# Nanobody mutants against a Pseudomonas CdiI domain protein

The target was a CdiI immunity protein domain-containing protein from Pseudomonas.

Target sequence: MKKIYEIVDIKNLLFVFDIENTHDMERERLIAEKNVNDPQQLTELFDTLLKPEFYEYTDTEQESLIGTVHHFLMTNDSFDLVFNRMTTYFGQEVADRPYFMGVLLRCLTKYRNEKKDFGQ

Starting nanobody (VHH), numbered sequentially: DVQLVESGGGLVQPGGSLRLSCAASGFLGQAPTRGWFRQAPGKEREFIGAINSDSGSTYYAISERGRFTISRDNSKNTLYLQMNSLRPEDTAVYYCAATYEILSSGFSAEDFDFWGQGTLVTVSS

This is the structural model for those sequences.
């Protein structure tokens, strides 16, 4: 059985960082201050801003998102379709897009396990 | 390119020790589960042990308990396998492997998505 993965779902998840997602200036400053090319600082951004959005997805959607990131990493995708049409509040360009996605995959997997551990 | 690279293999006498290294590059440095397998000539890949990168918890195949130790250097994304009291039966190609699955038990080769090319260990009298 082959599962169909939609790379655009990754872009939709990352909309929290997009300049078209206008919030207050404090949130925008937080995004701009972190070095997204440092895995620890990127993890802090995901924990603060992405984790709540991820938990709004259903169990099935969460599994699909993880599978999508995993699939495109396994197939050595460039992730250009995610990043090329997105302008973010990040203070730096993402230097290594697959590396960014590796940190994302680790975080999403962690969030899902934490949800199971606490019954969320 | 993104890969796992084993090193440290070679010829060693029975009773000797050897330390294998596995360097992870690119996104593989973020994989939460890393492990060691080996494959002797004419046999299937055999699980040796694994480590969870977040907790540091280690898991070993029952048959290898006490002789082999898995450790890591987080700053360099390097996993180690310390092998002591080596026997001719330990002669094999040793592979490191990684997965984004968070596993608690029942490790098999099918659980791991990413593999190195292997390093040969020969234990001969």
């Amino acid at each position: 059985m082959k599962k169909i993965y939609e790379i655009v779902d990754i872009k939709n998840l990352l909309f929290v960082f997009d300049i078209e997602n206008t919030h207050d200036m404090e949130r925008e400053r937080l995004i701009a201050e972190k070095n997204v090319n440092d895995p620890q600082q990127l993890t802090e951004l995901f924990d603060t801003l992405l984790k709540p959005e991820f938990y709004e997805y259903t169990d099935t959607e969460q599994e699909s998102l993880i599978g999508t990131v995993h699939h495109f990493l396994m197939t050595n995708d460039s992730f250009d379709l995610v990043f090329n049409r997105m302008t973010t509040y990040f203070g730096q360009e993402v230097a290594d897009r697959p590396y960014f996605m590796g940190v994302l995959l680790r975080c999403l997997t962690k969030y899902r396990n934490e949800k199971k551990d606490f019954g969320q | 390119d993104v890969q796992l690279v084993e090193s440290g293999g070679g010829l060693v006498q029975p009773g000797g020790s050897l330390r294998l290294s596995c360097a992870a590059s690119g996104f593989l440095g973020q994989a939460p589960t890393r492990g060691w397998f080996r494959q002797a000539p004419g046999k299937e890949r055999e699980f040796i042990g694994a480590i969870n990168s977040d907790s540091g918890s280690t898991y070993y195949a029952i048959s290898e308990r006490g002789r082999f130790t898995i450790s890591r250097d987080n700053s360099k994304n390097t996993l180690y396998l310390q092998m002591n009291s080596l026997r001719p039966e330990d002669t094999a190609v040793y592979y490191c492997a990684a997965t984004y699955e968070i596993l608690s038990s029942g490790f098999s080769a099918e659980d791991f998505d990413f593999w190195g090319q292997g390093t040969l260990v020969t234990v001969s009298s």

All structures and outcomes here come from prediction, and no affinity was measured.

## CDR3 and the target helices

The first mutant carried I102D in the binder's CDR3 and was predicted to bind less strongly than the parent sequence. I102 had packed against target T109 and N113, whereas the mutant could not be placed reliably on the target. Aspartate is shorter, charged and costly to strip of water, so it probably made a poor substitute for that nonpolar contact. I102 was kept.

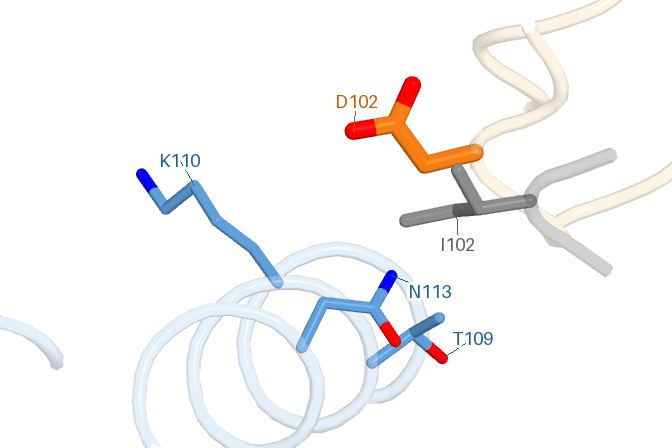
I102D beside target T109, K110 and N113, with the old side chain in gray, the new one in orange and target residues in blue. These views use one predicted model apiece and draw its polar contacts as dashes; the discussion ignores those that don't recur across predictions.

With D113I, further along CDR3, predicted binding suffered badly. Binder D113 had formed a hydrogen bond to target H70 and rested against both H70 and M74. The mutant gave no dependable binding arrangement. An isoleucine side chain offers nonpolar surface but cannot accept a hydrogen bond, which suggested that the polar link to the histidine mattered. D113 stayed.

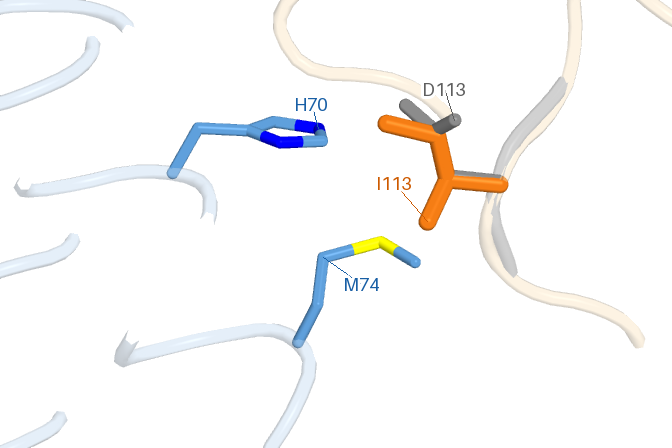
D113I, laid onto the parent's pose, with target H70 and M74.

When I102E was made in the binder, the expected binding was poorer, and the parent sequence stood. The isoleucine's packing on target T109 and N113 gave way to an uncertain pose. Glutamate reaches further than aspartate, yet neither acid helped, even with target K110 nearby. Nonpolar packing seemed more useful here than negative charge.

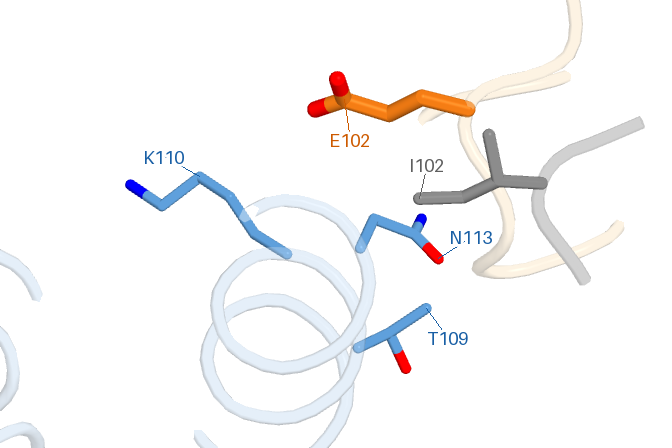
I102E with target T109, K110 and N113.

## CDR2 and CDR3 around target R106

Carrying D54N in CDR2, the binder was predicted to attach less firmly. D54 had made a salt bridge with target R106, and no trustworthy pose emerged for the mutant. Asparagine has nearly the shape of aspartate without the charge, so the loss of attraction to the arginine was the likely cause. D54 was retained.

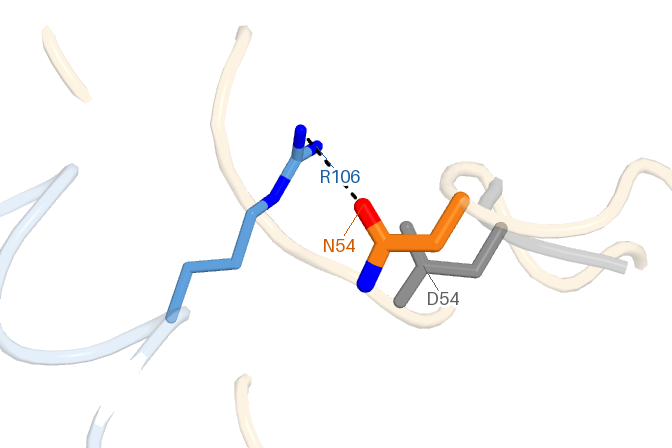
D54N with target R106.

In the CDR3 mutant Y100D, modelled recognition of the target was far poorer. Binder Y100 had lain against target G102, L105 and R106, but the mutant's placement was unresolved. A glycine leaves an open patch on a helix where a flat ring can sit close to the backbone. Aspartate probably left that patch uncovered while bringing a charge near the leucine. The mutation was dropped.

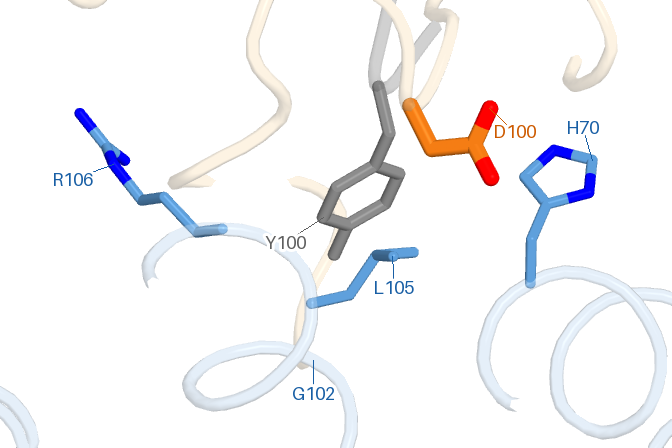
Y100D, superposed on the parent's pose, with target H70, G102, L105 and R106.

The Y100L mutant was computed to bind much less strongly than the parent sequence and was set aside. No reliable contacts could be assigned in place of the tyrosine's packing on target G102, L105 and R106. Hydrophobicity alone appeared insufficient, perhaps because a short, branched leucine cannot reproduce the broad face of a ring.

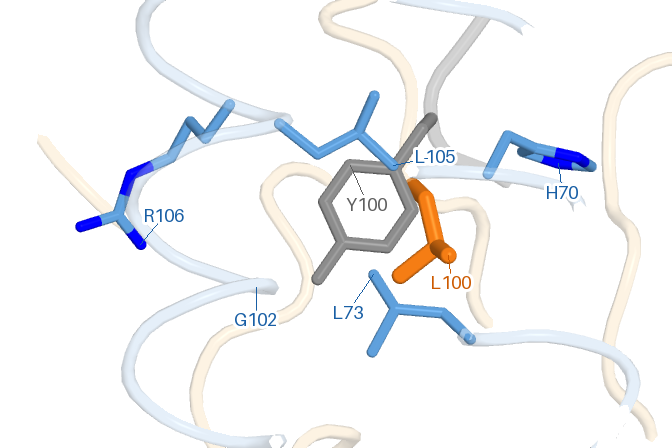
Y100L with target H70, L73, G102, L105 and R106.

As for Y100N, predicted binding fell sharply, and the parent sequence was unchanged. Without the tyrosine over target G102, L105 and R106, the binder had no well-defined position. Asparagine is neutral, so charge was unlikely to be the whole problem with Y100D. All three replacements had removed the aromatic ring.

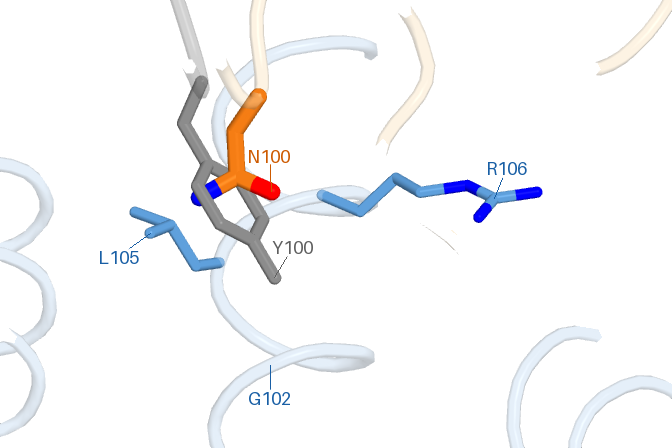
Y100N with target G102, L105 and R106.

When Y100F was made, binding was expected to be better. Binder F100 packed against target G102, L105 and R106, just as tyrosine had, so the contacts alone did not explain the gain. Phenylalanine keeps the ring and lacks only the hydroxyl, which may have been costly to bury without a hydrogen-bond partner. Y100F entered the parent sequence.

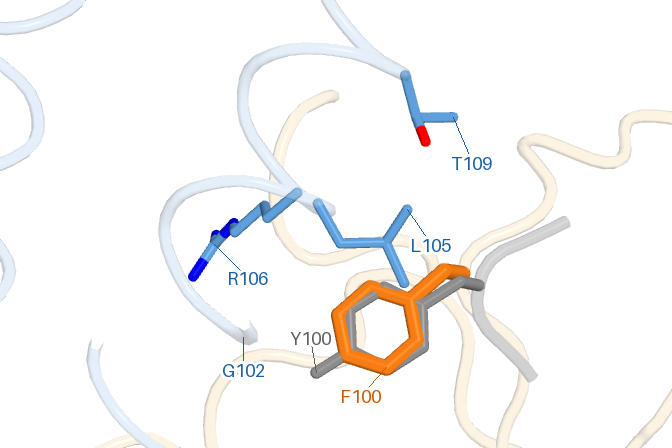
Y100F with target G102, L105, R106 and T109.

With D54P in CDR2, the binder was predicted to hold the target less firmly than the new parent sequence did. The salt bridge to target R106 disappeared, and proline made no consistent contact with the target. Proline may also have constrained the loop, but the missing charge would account for both this result and D54N. Aspartate remained.

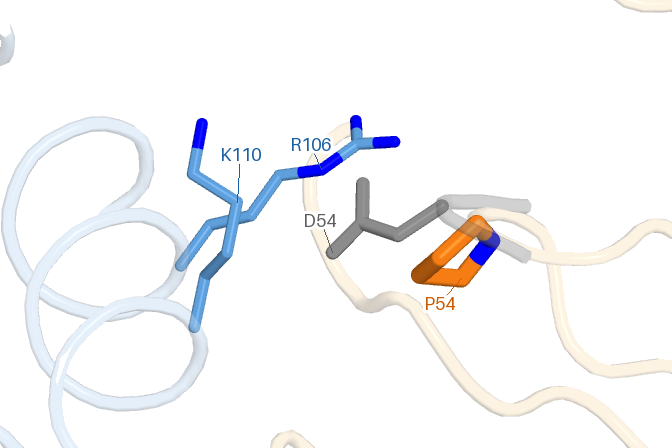
D54P with target R106 and K110.

## CDR1 near target P98 and Y99

In the CDR1 mutant Q30F, computed recognition was much poorer. Binder Q30 had hydrogen-bonded to target Y99 while packing against Y99, G102 and V103. Phenylalanine still touched those residues, added packing on target P39 and R106, and had a backbone hydrogen bond to R106, but the bond to Y99 was gone. The wider contact apparently could not make up for that loss, or the ring was too bulky for the site. Q30 was kept.

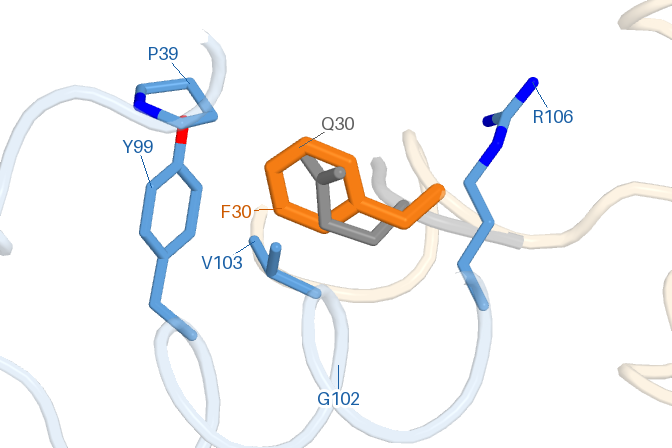
Q30F with target P39, Y99, G102, V103 and R106.

The F27W mutant, also in CDR1, was predicted to bind more strongly than the parent sequence. Tryptophan sat against target L73 and P98, as phenylalanine had, and its larger ring may have covered this nonpolar patch more fully. Elsewhere, binder D113 lost its packing on target H70 and M74, which suggested that those contacts were dispensable in this setting. F27W was carried forward with Y100F.

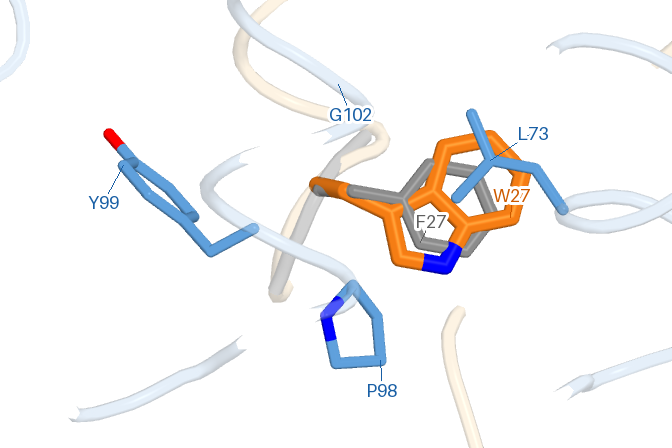
F27W with target L73, P98, Y99 and G102.

## Along the target helix from R106 to Y99

With D54T in CDR2, modelled binding suffered. Threonine still reached target R106, but through a hydrogen bond in place of the salt bridge. All three neutral replacements had fallen short of aspartate, consistent with this arginine favoring a charged partner. The parent sequence kept D54.

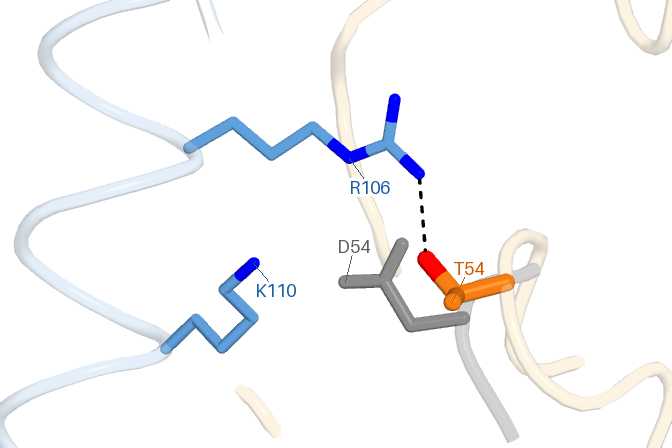
D54T with target R106 and K110.

When F100G was made in CDR3, the expected binding was far poorer. The binder lost the entire side chain that had covered target G102, L105 and R106, and no convincing complex was obtained. Glycine may also have loosened the loop, although loss of the ring fitted the earlier results at this position. F100 stayed.

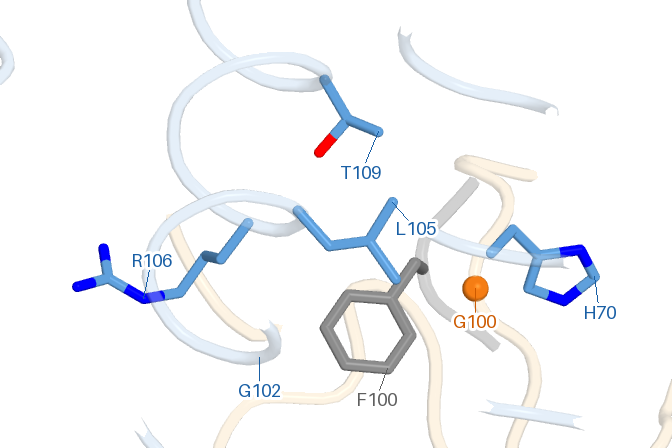
F100G with target H70, G102, L105, R106 and T109.

Carrying F100D, the binder was computed to attach much less firmly, and the mutation was not kept. Phenylalanine had packed against target G102, L105 and R106, while the aspartate mutant's pose remained uncertain. As with Y100D, an acid near the arginine seemed unable to stand in for a ring, even with binder W27 now present.

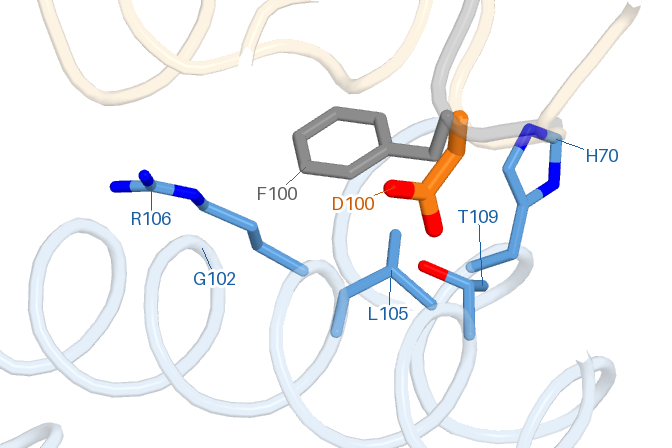
F100D, overlaid on the parent's pose, with target H70, G102, L105, R106 and T109.

In the CDR1 mutant G29D, predicted recognition of the target was better. Binder G29 had made no lasting target contact, whereas aspartate both hydrogen-bonded to target Y99 and packed against it. A carboxylate is a good acceptor for a tyrosine hydroxyl, and the gain plausibly came from this added contact at a previously unused position. G29D joined the parent sequence.

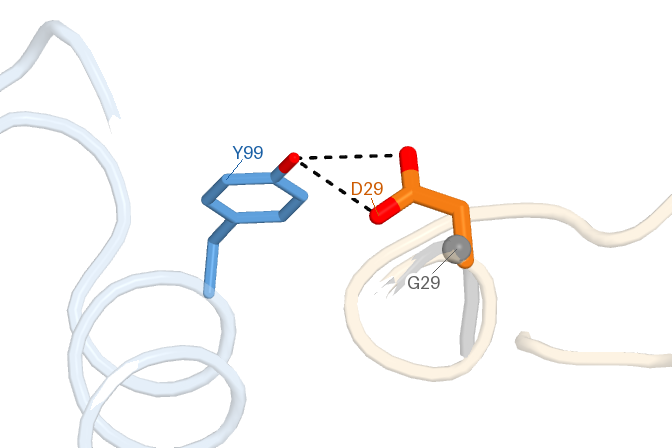
G29D with target Y99.

## The whole interface

The best design of the series combined F27W, G29D and Y100F. Its predicted binding ranked far above that of the starting nanobody, and its interface was modelled with confidence.

Final sequence: DVQLVESGGGLVQPGGSLRLSCAASGWLDQAPTRGWFRQAPGKEREFIGAINSDSGSTYYAISERGRFTISRDNSKNTLYLQMNSLRPEDTAVYYCAATFEILSSGFSAEDFDFWGQGTLVTVSS

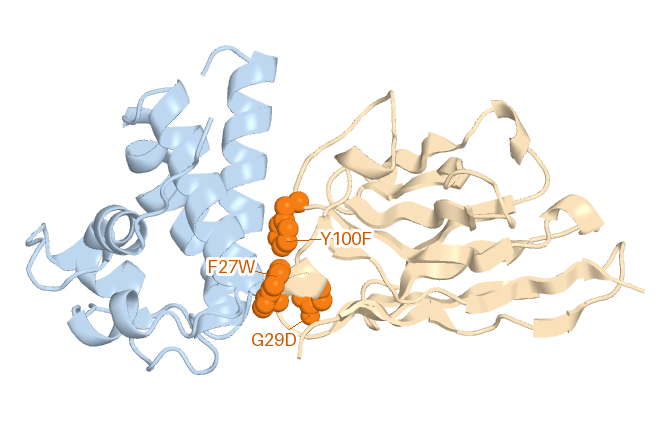
The final complex, with the target in pale blue, the binder in pale orange and binder W27, D29 and F100 as orange spheres.

In this model, all three CDRs met the helical stretch from target P98 to N113. Binder W27 lay against target L73, P98 and Y99, while binder D29 and Q30 both hydrogen-bonded to Y99. Target R106 formed a salt bridge with binder D54 and hydrogen bonds with binder Q30 and S53. Binder F100 packed against target L105 and R106 and made a backbone hydrogen bond to T109, although G102 was no longer among its contacts. Binder I102 touched target N113, binder D113 hydrogen-bonded to target H70, and binder F114 rested on target M74.

For this target, the predictions favor a binder with two aromatic anchors: phenylalanine at 100 against target L105 and R106, and tryptophan at 27 over target L73 and P98. Around them, they favor specific polar partners, with D29 and Q30 for target Y99, a negatively charged D54 for target R106, and D113 for target H70, along with a nonpolar isoleucine at binder position 102. They weigh most heavily against removing the binder's ring at 100 or trading the hydrogen-bonding side chains at 30 and 113 for the hydrophobic ones tried, and less heavily against a neutral residue at 54 or an acid at 102.